# Antibody substitutions against a DUF721 domain from Bacteroidales

The binder covers a mostly helical surface of a DUF721 domain-containing protein from Bacteroidales, where a short glycine turn and a pair of threonines lie beside leucines and charged side chains. All structures and outcomes here were computed, so the binding labels are predictions with no measured affinities behind them.

Target: MRRQNTESIGAVITQFLREQGLEKPFLEHKVVEAWPRLLGTTVAHYTGKMEVRNGVLYVQIRSAALRSELFLCRFKLVEKLNAEVGAEVLTDIRLL

Starting antibody Fv: VH: QVQLLQSGAELVRPGSSVKISCKASGYTFTDHNMHWVKQRPGQGLEWIGQINPKDGYIHYNGNFRDKATLTADKSSSTAYMHLSSLTSEDSAVYFCAREAEYGDDLDYWGQGTLVTVSA VL: DIQMTQSPASLSVSVGETVTITCRASENIIGGVIWYQQKQGKSPQLLVYATSNLADGVPSRFSGSGSGTQYSLKINSLQSEDFGSYYCQHYAFAQLTFGAGTKLEIK

Modelled complex:
């Protein structure tokens, strides 16, 4: 049974980016894209600027109540974001 | 006014498949995620999955990943759910429901589509 | 996955009584709970969102409350049109979960 074409294309793209030194910025961008998909529209509405630096996702949350809720599950968030991207991009999240 | 109009009832045999449509009107189709919900006779609500019509991104309930396939057609403002390898356990009413723009609530629901799988 | 335990499963009550339905999450949830009403043979309708906000057109005899793992829907001075089934819902990590439902019947 052949694997899906999209998986094959994904592997080629990943190999190309690795050869060009661009894999890390690409995967970091995929993490930023995954955030609203995993957390839903309410959380996305309150999410401001996002940046990945040295394996840490920095994310502005404009609601203090929501920031506290997210803080309590931040390690589960790391696990879920990495799984969504398919790589161990993050080690921590900082809620600002 | 927002309306979700679903395709009519289906009577089908075990092992076959069915495709249910959900035609949206009264709002911008691509601005809201669309959800699908199963309700067996006399039972509660069971979430099947959601699709973002803007980019086609989908999340499934794991119990339905091998049962349901969600699609959306932006040009016709219609969401679809395909159910495969039908058994009697798939006999239910199936709803489409729109996600609110700034929330996780399902603010408008289709009228439901009855699927009956009969040997 | 977070499990929602809704209680009671059914309840027989008279018009004019006050009813409380509870929804307990297996762990703390983000963003609160949503409540739906479903009358026999009809589609569900949104009742409460974000724990305590009434949807448009919902009478003030309904109220939602809760935090952490414990959430409630209260109906003061029950009316005949309030009989039907009630479902809580939450969202966590791209998964939407309903409680098992509470059937509210006339005594």
């Amino acid at each position: 049974m052949r694997r899906q074409n999209t998986e094959s294309i994904g592997a080629v793209i990943t190999q190309f980016l690795r050869e060009q030194g661009l894999e890390k910025p690409f995967l970091e961008h995929k993490v930023v894209e995954a955030w609203p998909r995993l957390l839903g529209t309410t959380v996305a509405h309150y999410t401001g600027k996002m940046e990945v630096r040295n394996g840490v996702l920095y994310v502005q949350i404009r609601s203090a109540a929501l920031r506290s809720e997210l803080f309590l599950c931040r390690f589960k968030l790391v696990e879920k974001l990495n799984a969504e991207v398919g790589a161990e991009v993050l080690t921590d999240i900082r809620l600002l | 006014q927002v309306q979700l109009l679903q395709s009519g009832a289906e009577l089908v045999r075990p092992g076959s498949s069915v495709k249910i449509s959900c035609k949206a009107s009264g709002y911008t189709f691509t601005d809201h995620n669309m959800h699908w919900v199963k309700q067996r006779p006399g039972q509660g609500l069971e979430w099947i999955g959601q699709i973002n019509p803007k980019d086609g991104y989908i999340h499934y309930n794991g119990n339905f990943r091998d049962k349901a396939t969600l699609t959306a057609d932006k040009s016709s403002s219609t969401a679809y759910m395909h159910l495969s390898s039908l058994t009697s356990e798939d006999s239910a009413v199936y709803f489409c429901a729109r996600e609110a723009e700034y929330g996780d609530d399902l603010d408008y629901w289709g009228q439901g589509t009855l699927v009956t799988v009969s040997a | 996955d977070i499990q929602m335990t809704q209680s009671p499963a059914s309840l027989s009550v008279s018009v004019g009584e006050t009813v409380t339905i509870t929804c307990r999450a297996s762990e703390n949830i983000i963003g609160g709970v949503i409540w739906y009403q479903q009358k026999q043979g009809k589609s569900p309708q949104l009742l409460v969102y974000a724990t305590s906000n009434l949807a448009d057109g919902v009478p003030s005899r309904f109220s939602g409350s809760g935090s952490g793992t414990q959430y409630s829907l209260k109906i003061n001075s029950l009316q005949s049109e309030d009989f039907g089934s009630y479902y809580c819902q939450h969202y966590a990590f791209a998964q939407l979960t309903f409680g098992a439902g509470t059937k509210l019947e006339i005594k």

Numbering is sequential along each chain. Each trial was made on, and compared with, the best design so far, called the baseline.

## Trial 1: heavy Glu99Phe/Gly103His

In CDR-H3, heavy Glu99 and the backbone of heavy Gly103 hydrogen-bonded to target Thr41. Replacing both gave a large predicted gain and a new baseline. Phe99 packed on Thr41, His103 kept the backbone bond, and heavy Ala100 and Tyr102 gained backbone bonds to target Thr41 and Thr42, respectively. A better-seated loop may have outweighed the loss of CDR-H2's polar links to target Arg37 and Glu84, although neither substitution can be credited alone.

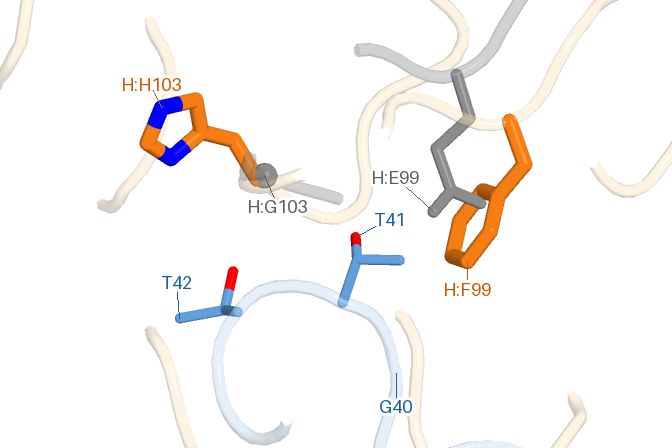
Heavy Glu99Phe/Gly103His near target Gly40, Thr41 and Thr42, with old side chains gray, new ones orange and target residues blue. Each close-up shows one of several predicted models, with close polar atoms joined by dashes; some don't hold up in repeat predictions, and the text doesn't count them.

## Trial 2: heavy Tyr57His

Heavy Tyr57, in CDR-H2, packed against target Arg37. Histidine was computed to be neutral and was not kept. Its smaller ring lay against the same arginine, apparently serving equally well.

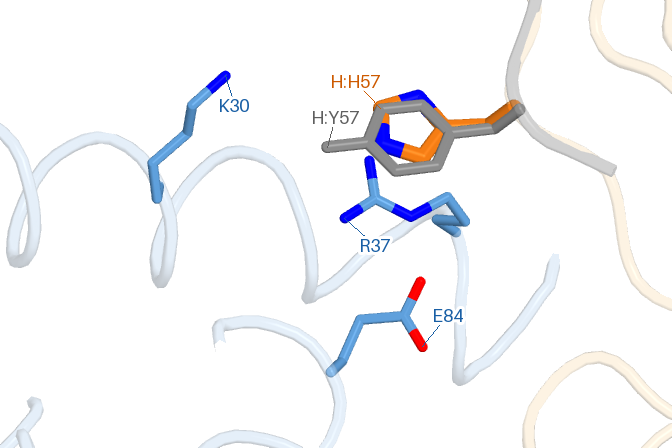
Heavy Tyr57His with target Lys30, Arg37 and Glu84.

## Trial 3: heavy Tyr57Trp

The same tyrosine on target Arg37 next became tryptophan. This was computed to be favorable and entered the baseline. Trp57 packed on Arg37 and hydrogen-bonded to target Glu84, taking over both roles from heavy His59, while heavy Asp55 regained its salt bridge to Arg37. Light Phe93 lost contact with target Leu39. The indole probably suits this site by combining a broad face for arginine with a donor that reaches glutamate.

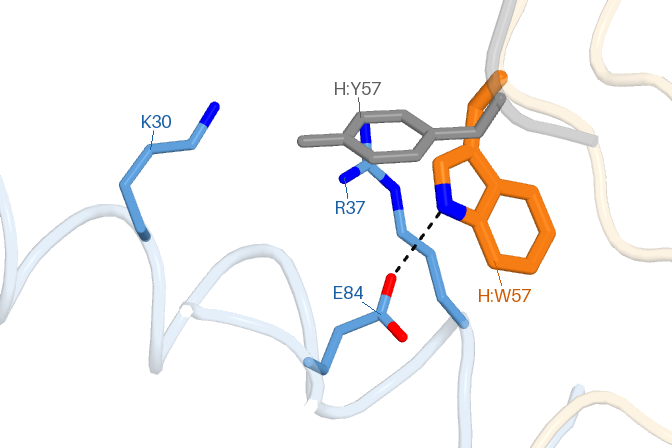
Heavy Tyr57Trp with target Lys30, Arg37 and Glu84.

## Trial 4: light Ala94Leu

Light Ala94, in CDR-L3, packed on target Leu38 and shared a backbone hydrogen bond with it. Leucine brought a large predicted loss and was dropped. It touched target Arg37 and Leu38, but the backbone bond disappeared, as did the polar links of heavy Asp55 and Trp57. The extra bulk likely prevented a close approach.

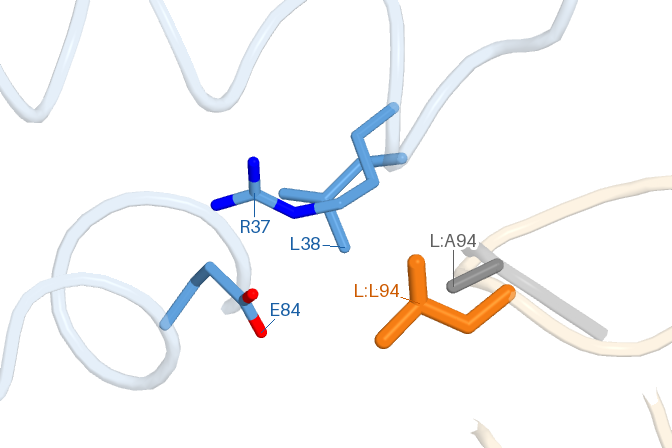
Light Ala94Leu with target Arg37, Leu38 and Glu84.

## Trial 5: light Gly31Met

The backbone of light Gly31, in CDR-L1, hydrogen-bonded to target Glu69. Methionine was computed to be unfavorable, and the baseline stood. It reached target Thr42, Val43 and Leu66, but the bond was gone and light Ile30 no longer packed on Glu69. Accommodating the long side chain may have cost more than its packing returned.

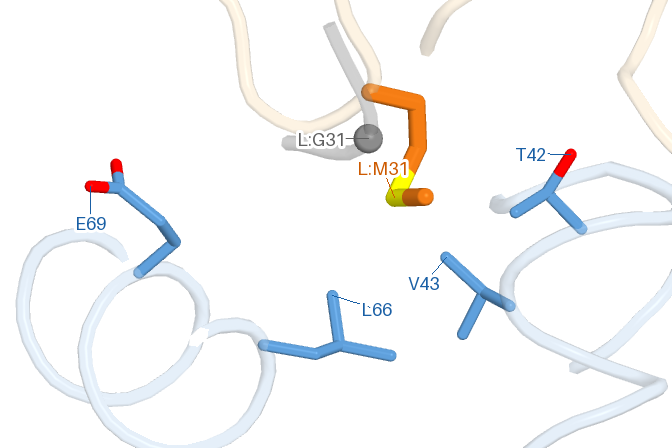
Light Gly31Met with target Thr42, Val43, Leu66 and Glu69.

## Trial 6: heavy Asp55Glu/light Gly31Phe

Heavy Asp55 formed a salt bridge with target Arg37, and light Gly31 bonded to target Glu69. The pair was rejected with a large predicted loss. Glu55 found no stable partner, and Phe31 exchanged the backbone bond for packing on target Val43 and Leu66. Heavy Trp57 also ceded target Glu84 to heavy His59. Either the longer acid or the bulky ring could have been responsible.

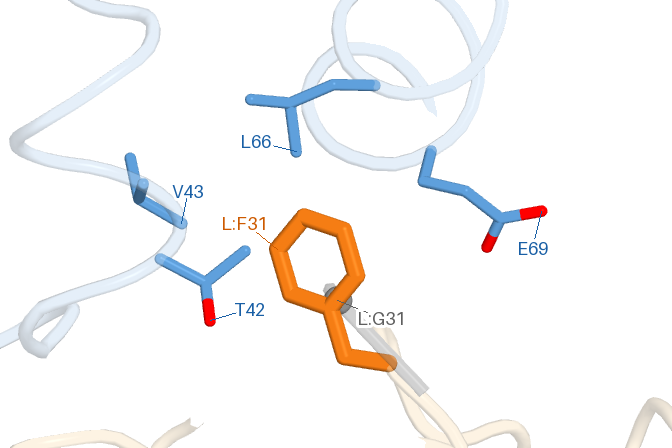
Light Gly31Phe with target Thr42, Val43, Leu66 and Glu69.

## Trial 7: heavy Ala100Asn/light Tyr91Gln

Heavy Ala100 bonded through its backbone to target Thr41. Light Tyr91, in CDR-L3, covered target Leu39 and Gly40 and hydrogen-bonded to the Arg37 backbone. The combination was computed to be strongly unfavorable and was discarded. Asn100 made no lasting contact, Gln91 only grazed target Leu38 and Gly40, and heavy Phe99 and Tyr102 lost their packing. Removing the ring may have unsettled CDR-H3, but the effects could not be separated.

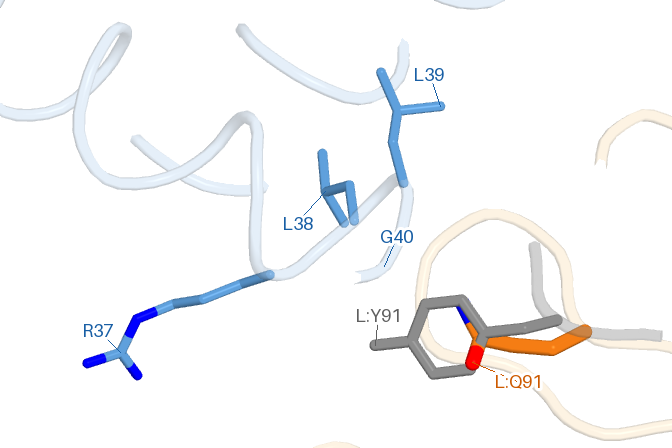
Light Tyr91Gln with target Arg37, Leu38, Leu39 and Gly40.

## Trial 8: heavy Tyr102Asn/His103Gln

Heavy Tyr102 packed on target His45 and bonded through its backbone to Thr42, while the heavy His103 backbone engaged target Thr41 and Thr42. A large predicted loss followed, leaving the baseline in place. The complex could not be modelled reliably, so no new contacts explain the result.

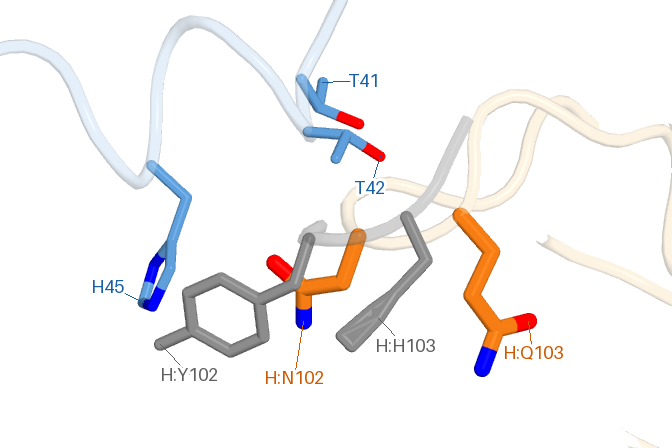
Heavy Tyr102Asn/His103Gln with target Thr41, Thr42 and His45.

## Trial 9: light Phe93Trp

Light Phe93, in CDR-L3, packed on target Lys76, Leu77 and Lys80 and shared a backbone bond with Leu38. Tryptophan produced a predicted gain and was carried forward. It preserved those contacts and added target Leu39. The larger ring probably filled more of the hollow lined by leucines and the nonpolar stems of the lysines.

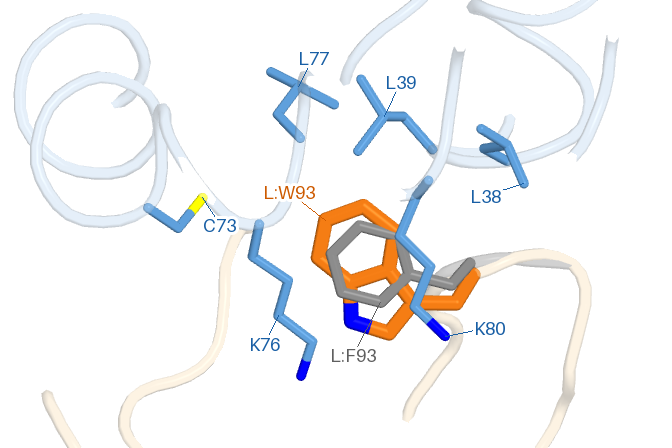
Light Phe93Trp with target Leu38, Leu39, Cys73, Lys76, Leu77 and Lys80.

## Trial 10: light Gly31Val

Light Gly31, still bonded to target Glu69, became valine. Predicted binding was essentially unchanged, and glycine stayed. Val31 packed on target Thr42, while the backbone bond and light Ile30's contact with Glu69 were lost. Methionine had given up the same contacts, so valine's compact size may explain why it was tolerated.

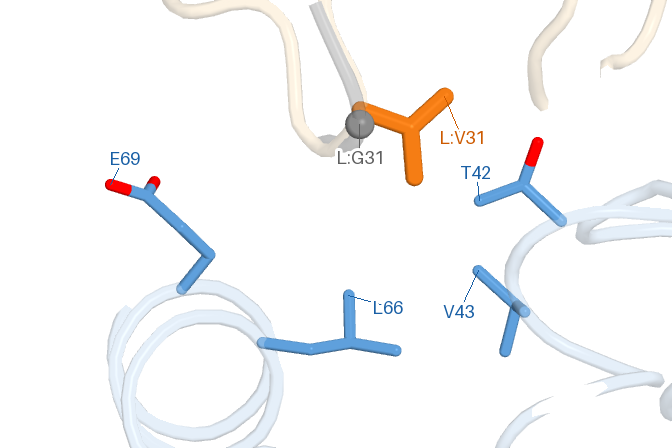
Light Gly31Val with target Thr42, Val43, Leu66 and Glu69.

## Trial 11: light Tyr91Asn

Light Tyr91, lying over target Leu39 and Gly40 and bonded to the Arg37 backbone, was replaced on its own. Asparagine caused a large predicted loss and was set aside. It held no persistent contact, and heavy Phe99, Ala100 and His103 all let go of target Thr41, though heavy Tyr102 gained a bond there. As with glutamine, an amide seemed unable to cover the turn and support the neighboring heavy loop.

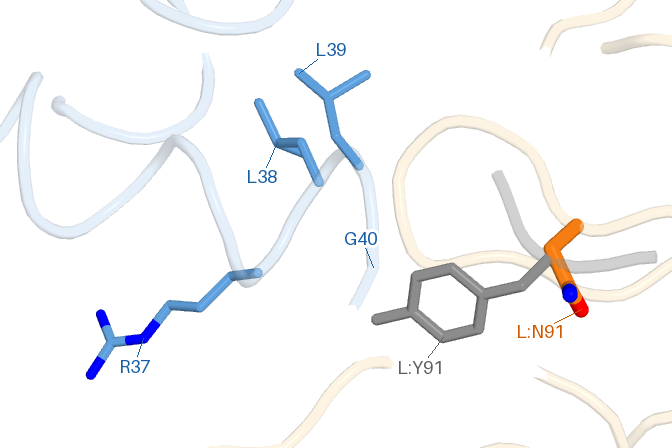
Light Tyr91Asn with target Arg37, Leu38, Leu39 and Gly40.

## Trial 12: heavy Ala100Gly/light Leu96Ala

Heavy Ala100 met target Thr41 through its backbone, whereas light Leu96, in CDR-L3, had no regular target contact. Trimming both was computed to be neutral, so the baseline held. Gly100 kept the bond, Ala96 stayed clear of the target, and light Ile30 lost target Cys73. Neither original side chain appeared essential.

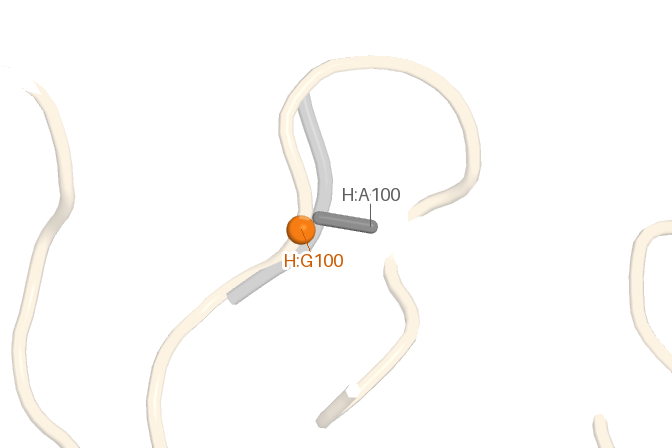
Heavy Ala100Gly, with no target residue near enough to draw.

## Trial 13: heavy Ala100Gly

Heavy Ala100, with its backbone bond to target Thr41, then became glycine alone. There was no appreciable predicted change, and alanine was retained. The bond survived, suggesting that it did not need the methyl group.

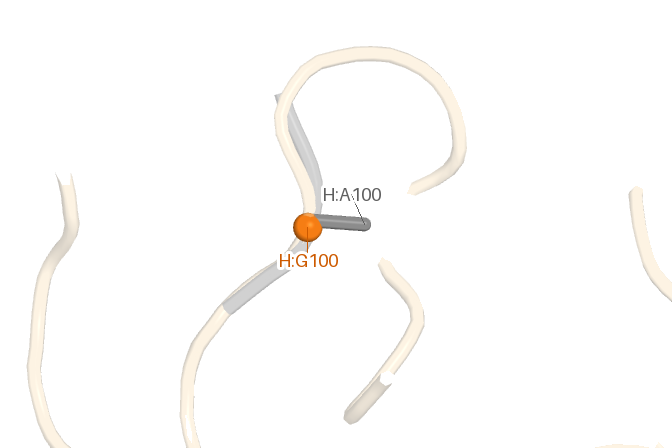
Heavy Ala100Gly, with no target residue within drawing range.

## Trial 14: heavy Asp55Glu/Ala100Leu

Heavy Asp55 paired with target Arg37, and the heavy Ala100 backbone with target Thr41. Enlarging both was computed to be highly unfavorable, and neither change was kept. No trustworthy binding arrangement emerged to explain the loss. Asp55Glu had now appeared in two unfavorable pairs, which made it suspect without isolating its effect.

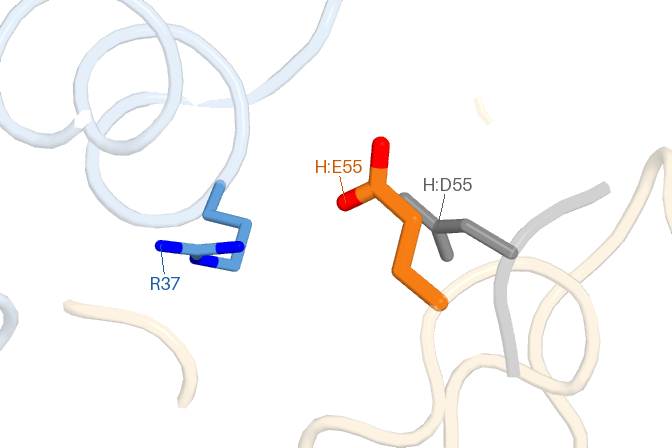
Heavy Asp55Glu with target Arg37.

## Trial 15: heavy Asp104His

Heavy Asp104, in CDR-H3, nestled against target Gly40, Thr41 and Thr42, hydrogen-bonding to the backbone and side chains of both threonines. Histidine led to a large predicted loss and was rejected. The antibody's placement became too uncertain to assign contacts. A small carboxylate suits the backbone amides and hydroxyls at the start of a helix, and a bulkier imidazole probably could not reproduce that fit.

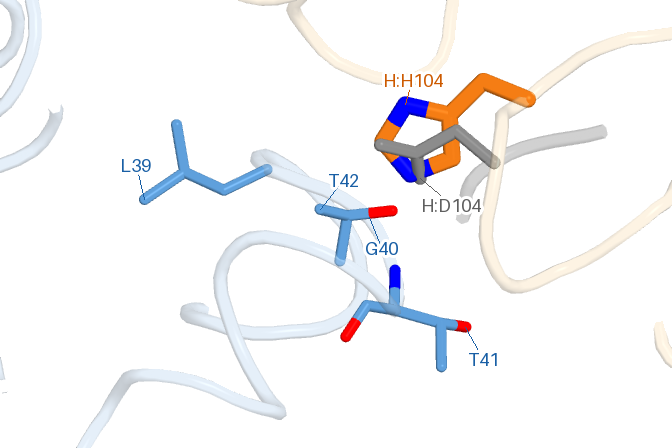
Heavy Asp104His with target Leu39, Gly40, Thr41 and Thr42.

## Trial 16: heavy Tyr102Arg

Heavy Tyr102 rested on target His45 and made a backbone bond to Thr42. Arginine was neither a predicted gain nor a loss, and tyrosine remained. Arg102 kept both kinds of contact and added a hydrogen bond to His45, suggesting that a long side chain with a flat end could stand in for the ring.

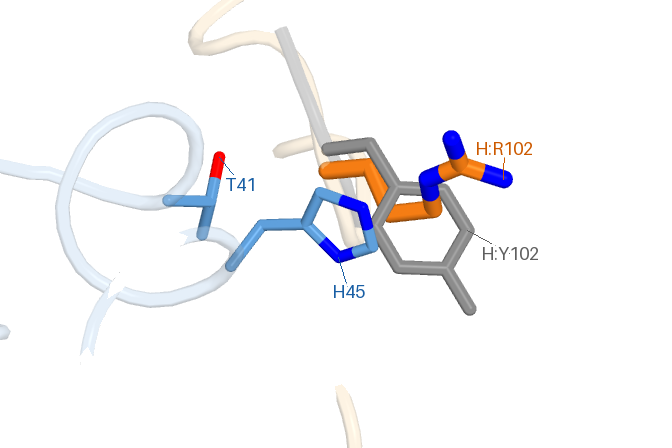
Heavy Tyr102Arg with target Thr41 and His45.

## Trial 17: heavy Glu101Arg

Heavy Glu101, in CDR-H3, only brushed target Thr41. Reversing its charge left predicted binding about level, and the substitution was not adopted. Arg101 was equally peripheral, which probably explains the indifference.

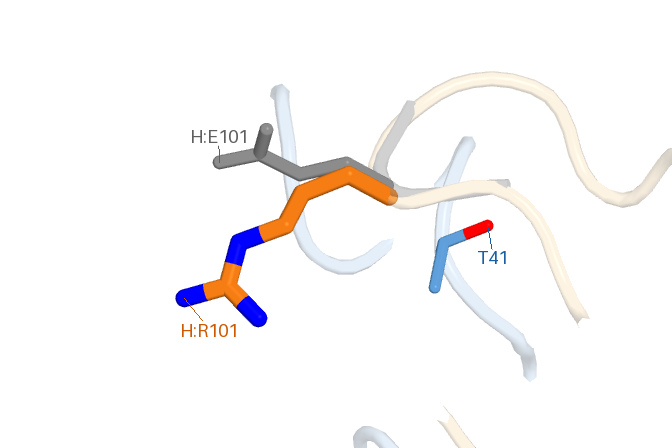
Heavy Glu101Arg with target Thr41.

## The resulting design

The best design came from trial 9 and carried heavy Tyr57Trp/Glu99Phe/Gly103His and light Phe93Trp. It showed a large predicted gain over the start, with a confidently modelled interface.

Final antibody Fv: VH: QVQLLQSGAELVRPGSSVKISCKASGYTFTDHNMHWVKQRPGQGLEWIGQINPKDGWIHYNGNFRDKATLTADKSSSTAYMHLSSLTSEDSAVYFCARFAEYHDDLDYWGQGTLVTVSA VL: DIQMTQSPASLSVSVGETVTITCRASENIIGGVIWYQQKQGKSPQLLVYATSNLADGVPSRFSGSGSGTQYSLKINSLQSEDFGSYYCQHYAWAQLTFGAGTKLEIK

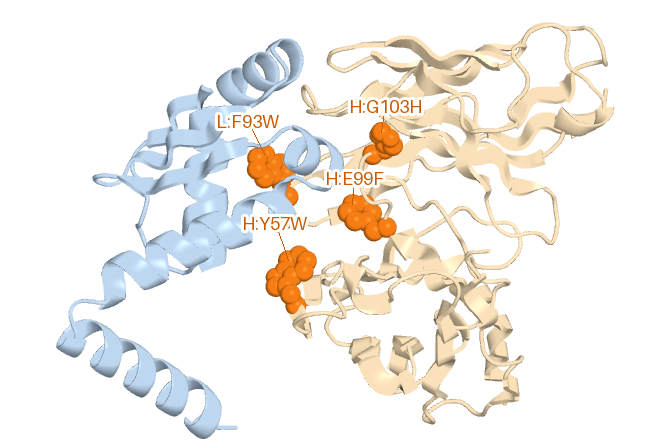
The final complex, with the target pale blue, the binder pale orange and side chains that differ from the start as orange spheres.

## What this target wants from a binder

The predictions favor a close grip on the target's turn from Leu39 to Thr42, using a short acid at heavy 104, tyrosine at light 91 and backbone bonds from CDR-H3. Heavy Phe99 and His103 were favorable there as a pair. On the flanks, the predictions favor tryptophan at heavy 57, against target Arg37 and Glu84, and at light 93, among target Leu39, Lys76, Leu77 and Lys80.

Small residues are preferred at light 94 and light 31, beside target Leu38 and Glu69. Aspartate remains the cautious choice at heavy 55, as do alanine or glycine at heavy 100, since larger replacements were tried only in pairs. Heavy 101 and 102 each tolerated arginine without predicted benefit.

The predictions argue against amides at light 91, histidine at heavy 104, the heavy Tyr102Asn/His103Gln pair, and bulk that adds hydrophobic contact at the expense of a close backbone approach.